The target is an RHS repeat domain-containing protein from bacteria, possibly a single domain of it. Its site spans a series of strands and their connecting loops, where tyrosines and aliphatic side chains lie among charged ones.

Target sequence: TRITPDALGRAEKVQYPDGREVSYTYGKAGERRSITYPDGTTVFYGYDEQFRLSELKEGGRIITYGYDTVGRLCEKQFP

The starting design is a helical minibinder of 71 residues that meets the site with helices 2 and 3.

Starting sequence: QNVRDAARRIYEEVKAEGKRQGLSPSEIRFMIRARFVVKLLREAAEKKLTQKELNARFEEFDEAVLEFENQ

Structure prediction before any mutation:
Amino acid sequence: TRITPDALGRAEKVQYPDGREVSYTYGKAGERRSITYPDGTTVFYGYDEQFRLSELKEGGRIITYGYDTVGRLCEKQFP
Amino acid sequence: QNVRDAARRIYEEVKAEGKRQGLSPSEIRFMIRARFVVKLLREAAEKKLTQKELNARFEEFDEAVLEFENQ
Repeated sequence: TRITPDALGRAEKVQYPDGREVSYTYGKAGERRSITYPDGTTVFYGYDEQFRLSELKEGGRIITYGYDTVGRLCEKQFP
Repeated sequence: QNVRDAARRIYEEVKAEGKRQGLSPSEIRFMIRARFVVKLLREAAEKKLTQKELNARFEEFDEAVLEFENQ
């Protein structure tokens, strides 16, 4: 496995032994913002104002994750 | 339990369900990730994982799913 780091030392590209590679982007707080798979599909990660993961998005598909008042995860699915 | 074992269980469950419902391969992949995220977010809250630790879990998951898809 080979890792190509970005200017801040975070994995920007990872190449696996079988030759496939994925690439990543990150937000200012270091949170993952996207992954792009070898077939060109990209999954985006969305976060709430408290930097908790709240959304996965791929093309027109969206899954949201909500939290209750004490911070416990409530599963949610968007149409 | 390690990320790979959890990823395999989810992969097999979602693939079987998606096959019965006629879901496309891309829909199946998205559902696998969505379910893994549920398990990961519960662990993150319980263990108070940092963003760096979350990213490491995601990377392990990505590697595992790529291996399973290659089989």

All structures and binding changes here are computed by modelling the interface, not measured. Each trial edits the parent, the best binder so far.

Trial 1. Binder R42, in helix 2, forms a salt bridge with target E75. What does R42K do?

Result: Predicted binding is about the same, and the parent stays. K42 loses the bridge and sits near the target's like-charged K76, which suggests that the bridge contributes little.

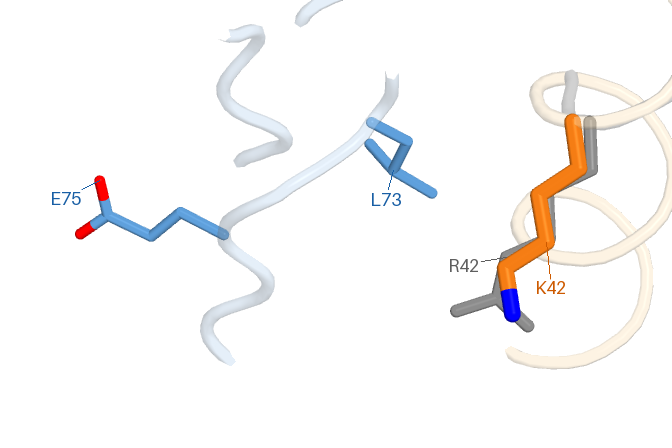
R42K beside target L73 and E75, with the old side chain gray, the new one orange and target residues blue. Only one of the repeated predictions is pictured each time, with dashes for its possible hydrogen bonds; a bond that most other predictions lack is treated as absent in the text.

Trial 2. Binder A34, in helix 2, touches target I63 and hydrogen-bonds through backbone to Y65. Binder D62, in helix 3, pairs with target R32, hydrogen-bonds to Y24 and touches I35. How do A34D and D62W fare together?

Result: The pair is strongly disfavored by the calculation and is dropped. The pose shifts. D34 still meets target I63 and Y65, while W62 rests on R32 and Y45 without the old polar bonds. A charge beside isoleucine or the loss of those bonds could be responsible.

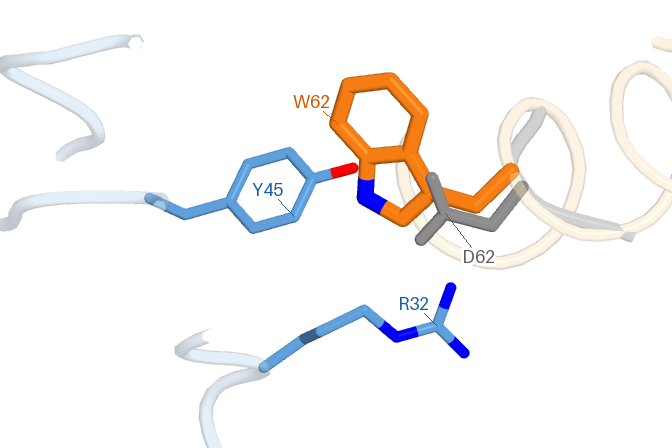
D62W with target R32 and Y45, the old binder laid onto the new pose.

Trial 3. Binder D5, in helix 1, makes no lasting contact with the target. Does D5R matter?

Result: The calculation shows little difference, so the parent stays. R5 is also away from the target. Binder R42 loses its bridge to target E75, again without apparent cost.

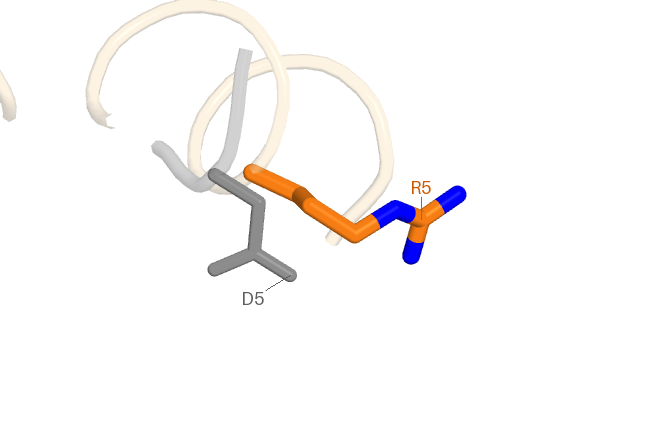
D5R, with no target residue near enough to draw.

Trial 4. Binder R33, in helix 2, hydrogen-bonds to target Y37 and Y45, touches L56 and lies near R32. What follows from R33L?

Result: The edit is predicted to boost binding and enters the parent. L33 nestles against target V43 and L56. Suiting this hydrophobic patch and removing a positive charge near target R32 probably outweigh the lost hydrogen bonds.

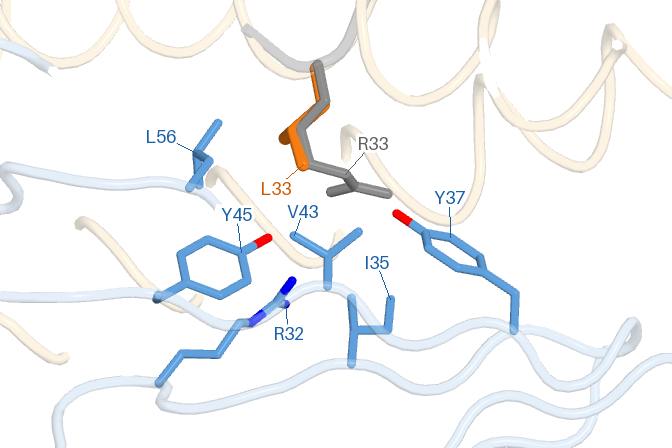
R33L among target R32, I35, Y37, V43, Y45 and L56.

Trial 5. Binder F30, in helix 2, lies across target V43, L56, K57, E58, R61 and I63. Binder N70, in helix 3, hydrogen-bonds to target D18 and touches R20. What about F30R with N70D?

Result: This is a poorer predicted binder and is set aside. R30 gains a salt bridge to target E58 but gives up the hydrophobic contacts and lies near R61. D70 faces the target's negative D18. Either edit could account for the decline.

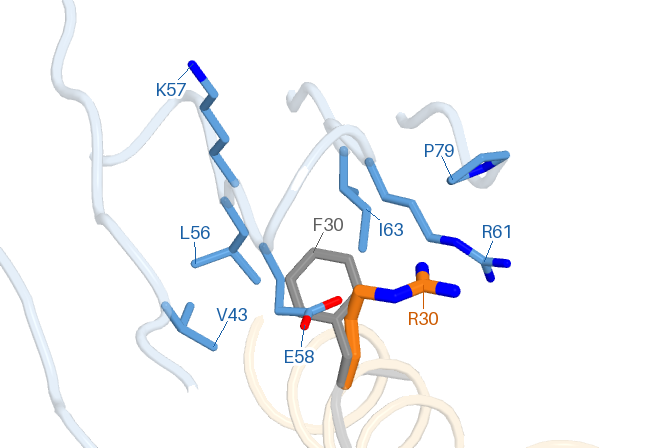
F30R with target V43, L56, K57, E58, R61, I63 and P79.

Trial 6. Binder N55, in helix 3, hydrogen-bonds to the backbone of target G30. How does N55S compare?

Result: The calculation disfavors it, and N55 stays. S55 only grazes target R32, and binder Q51 loses contact with target E31. Serine is probably too short to reach the loop's backbone.

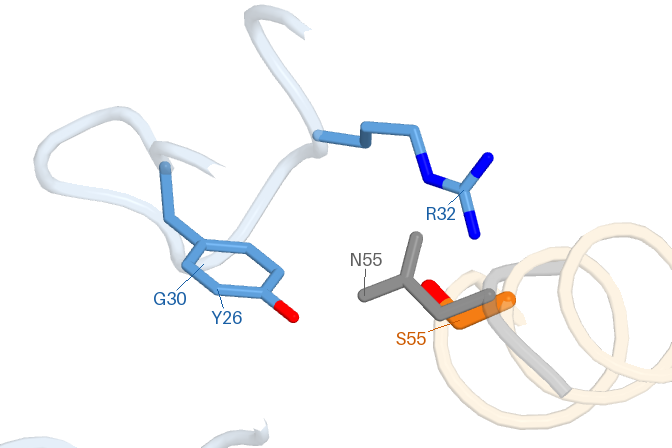
N55S near target Y26, G30 and R32.

Trial 7. Binder F58, in helix 3, rests against target R32 and Y45. What is the effect of F58L?

Result: The variant is a better predicted binder and becomes the parent. L58 touches the same residues, and binder L41 regains contact with target L53. The smaller side chain may let the helices settle more comfortably, though the contacts offer little explanation.

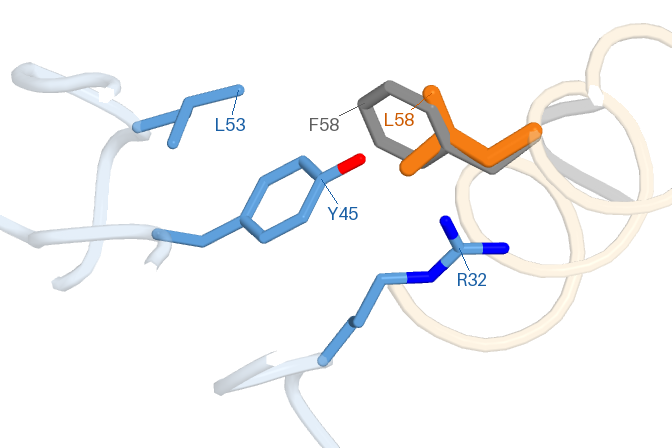
F58L beside target R32, Y45 and L53.

Trial 8. In helix 2, binder R29 pairs with target D39, hydrogen-bonds to T41 and touches Y37. Binder A34 still meets target I63 and Y65. What happens with R29E and A34L?

Result: Predicted binding is greatly diminished, and the parent stays. The model cannot place this binder reliably, so its contacts are unknown. Glutamate might repel target D39, and leucine might not fit where alanine did.

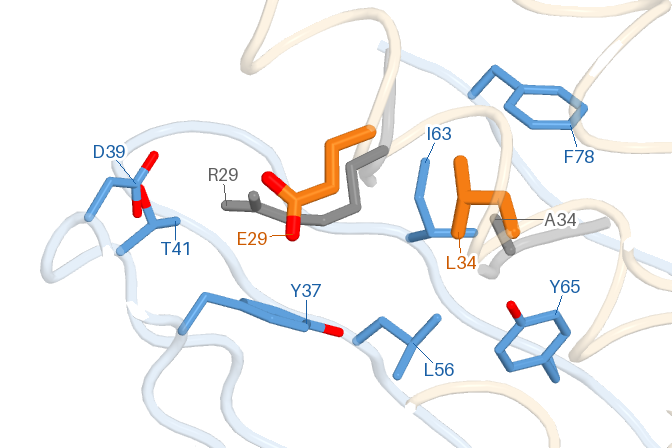
A34L and R29E with target Y37, D39, T41, L56, I63, Y65 and F78.

Trial 9. Binder Q51, in helix 3, leans on target E31. What does Q51M change?

Result: Predicted binding hardly moves, so Q51 remains. M51 likewise touches just E31 on the target, suggesting that added hydrophobicity achieves little without new contacts.

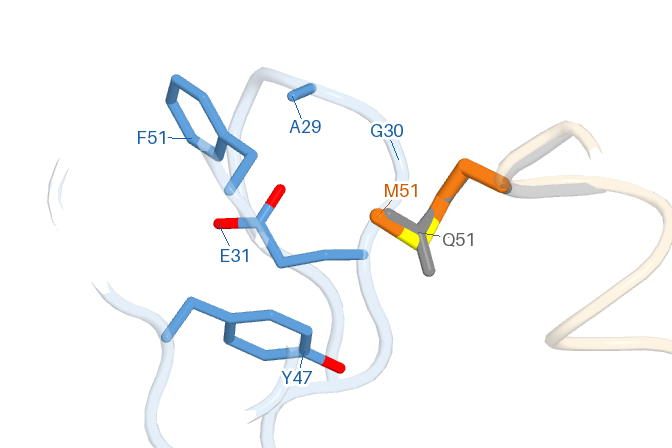
Q51M near target A29, G30, E31, Y47 and F51.

Trial 10. Binder A45, in helix 2, has no consistent target contact, and binder Q51 touches target E31. How do A45Q and Q51F fare?

Result: The pair is favored by the calculation, and both edits are carried forward. Q45 hydrogen-bonds to the backbone of target G71 and L73. The binder's new F51 spreads over target A29, G30, E31, Y47 and F51. Both reach previously unused surface, so neither can take sole credit.

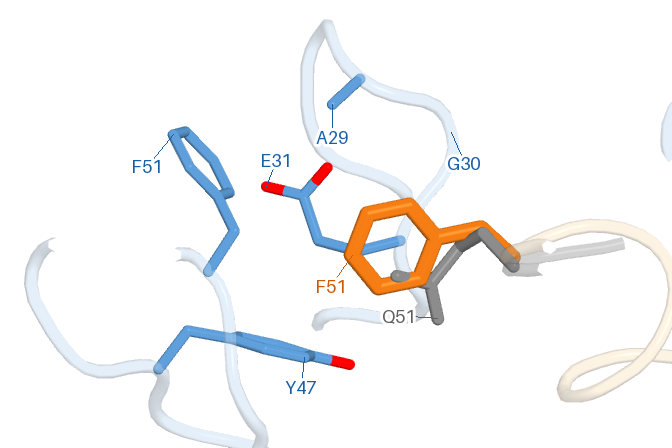
Q51F with target A29, G30, E31, Y47 and F51.

Trial 11. In this parent, binder L58 touches target R32. What does the reversal L58F do?

Result: It is predicted to diminish binding, so leucine stays. F58 adds contact with target Y45, yet fares worse. This agrees with trial 7 and suggests that fit matters more here than contact alone.

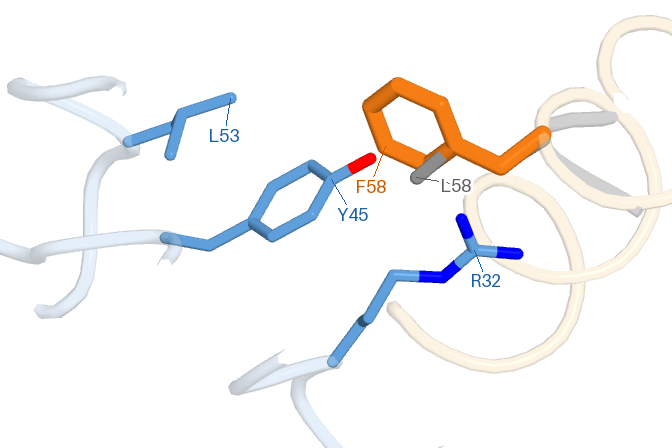
L58F beside target R32, Y45 and L53.

Trial 12. In helix 3, binder N55 bonds to the backbone of target G30, while binder E59 lightly brushes target A11, Y24, Y26 and R32. What comes of N55R with E59R?

Result: The calculation disfavors the pair, which is dropped. R55 trades its backbone bond for contact with target Y26. R59 pairs with target E12, hydrogen-bonds to Y26 and touches Y16 and Y24, but lies near R32. The lost bond or the charge repulsion may outweigh these gains.

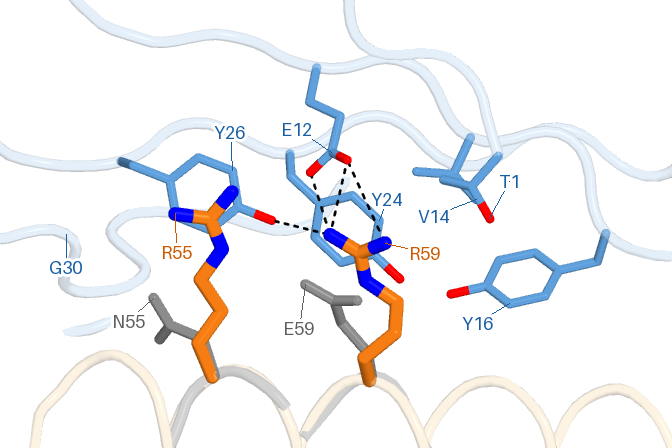
E59R and N55R with target T1, E12, V14, Y16, Y24, Y26 and G30.

Trial 13. Binder L41, in helix 2, contacts target L53, Y65 and L73, and binder F51 covers target A29 to E31, Y47 and F51. How do L41F and F51L compare?

Result: They give a poorer predicted binder and are not kept. F41 retains only target L53, and L51 only G30 and E31. Both lose hydrophobic partners, so either may contribute.

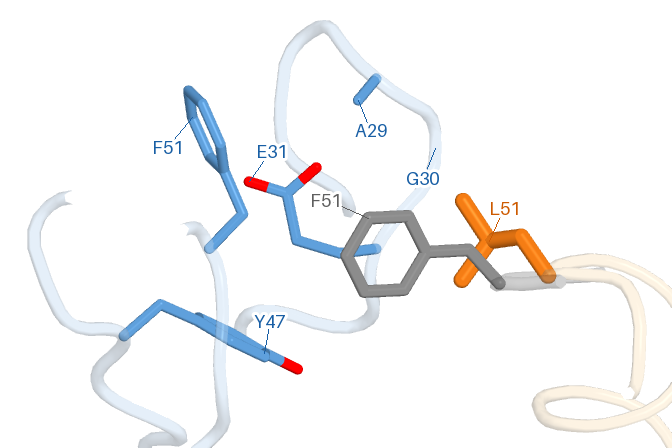
F51L near target A29, G30, E31, Y47 and F51.

Trial 14. Binder L66, in helix 3, touches target Y16, R20 and P38, with a backbone hydrogen bond to R20. What does L66F bring?

Result: Predicted binding is diminished, and L66 stays. F66 adds target V22 and Y37, but binder D62 loses target I35, binder N70 loses R20 and binder V38 loses F78. The ring may be nudging other side chains off their partners.

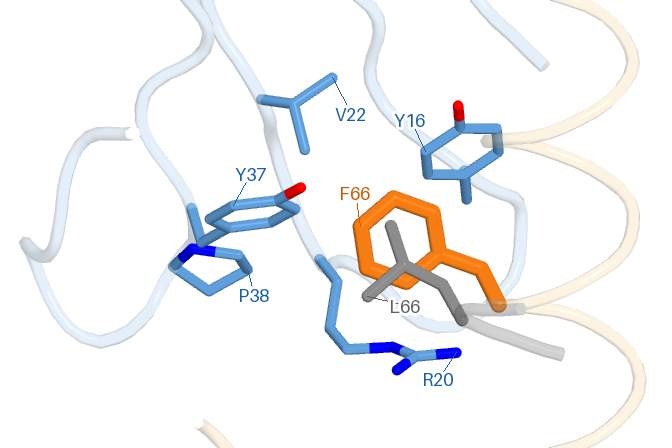
L66F among target Y16, R20, V22, Y37 and P38.

Trial 15. Binder E59 makes only glancing contacts with target A11, Y24, Y26 and R32. How does E59G fare?

Result: The edit is disfavored by the calculation and discarded. G59 just brushes target R32. Glycine may destabilize the helix, and the negative charge near R32 may have been useful.

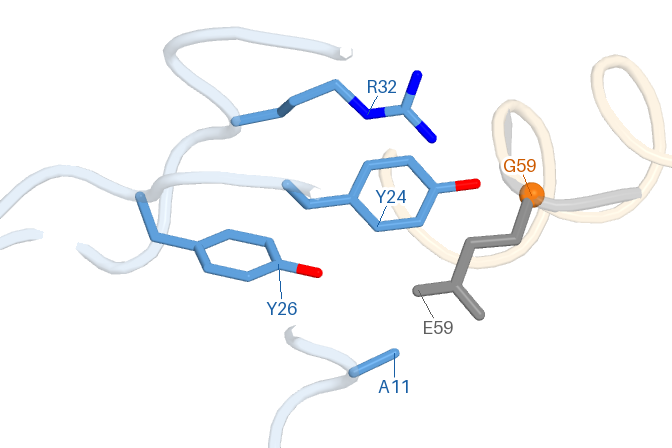
E59G near target A11, Y24, Y26 and R32.

Trial 16. Binder E63, in helix 3, rests on target Y16. What is the effect of E63I?

Result: It is predicted to diminish binding, so the parent stays. I63 still touches target Y16, while binder N70 loses contact with target R20. These small changes do not clearly explain the outcome.

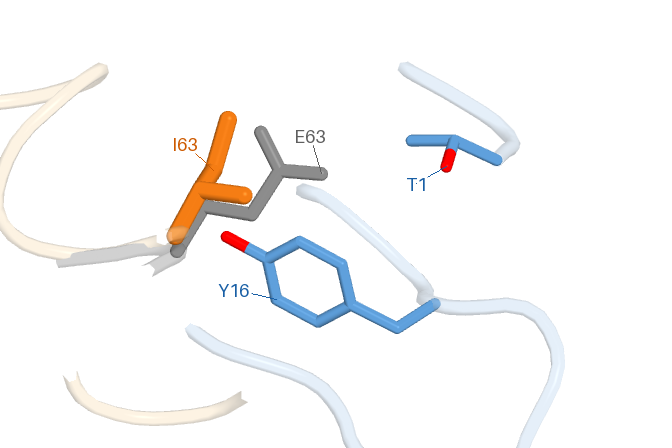
E63I with target T1 and Y16.

The best design comes from trial 10 and carries R33L, A45Q, Q51F and F58L. It is a far better predicted binder than the start, with a confidently modelled interface.

Final sequence: QNVRDAARRIYEEVKAEGKRQGLSPSEIRFMILARFVVKLLREAQEKKLTFKELNARLEEFDEAVLEFENQ

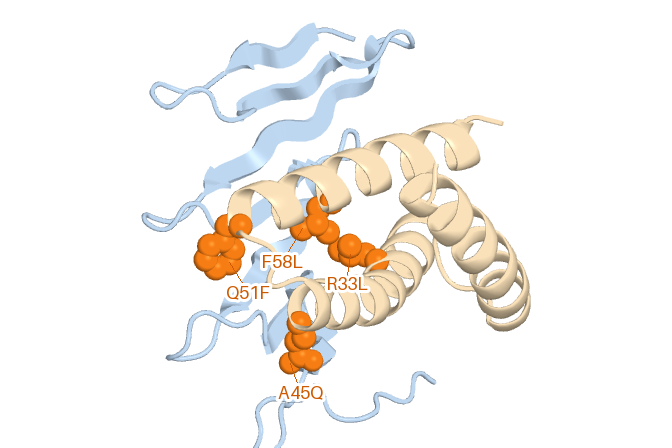
The final complex, with the target pale blue, the binder pale orange and side chains that differ from the start as orange spheres.

The predictions favor a hydrophobic face on binder helix 2: F30, L33, A34, V37, V38 and L41 cover the target's strip of V43, L53, L56, I63, Y65, L73 and F78. Leucine suits position 33 better than arginine. Both large setbacks involved enlarging binder A34, though always alongside another edit. At the margins, the favored design pairs binder R29 with target D39 and uses binder Q45 to reach loop backbone.

On binder helix 3, the predictions favor an aromatic at 51 (gained together with Q45), asparagine at 55 for the target's G30 backbone, leucines at 58 and 66, and glutamates at 59 and 63. Binder D62 supplies a negative partner for target R32. Choices to avoid include phenylalanine at 58 or 66, serine at 55, glycine at 59, isoleucine at 63 and, more tentatively, positive charge near target R32.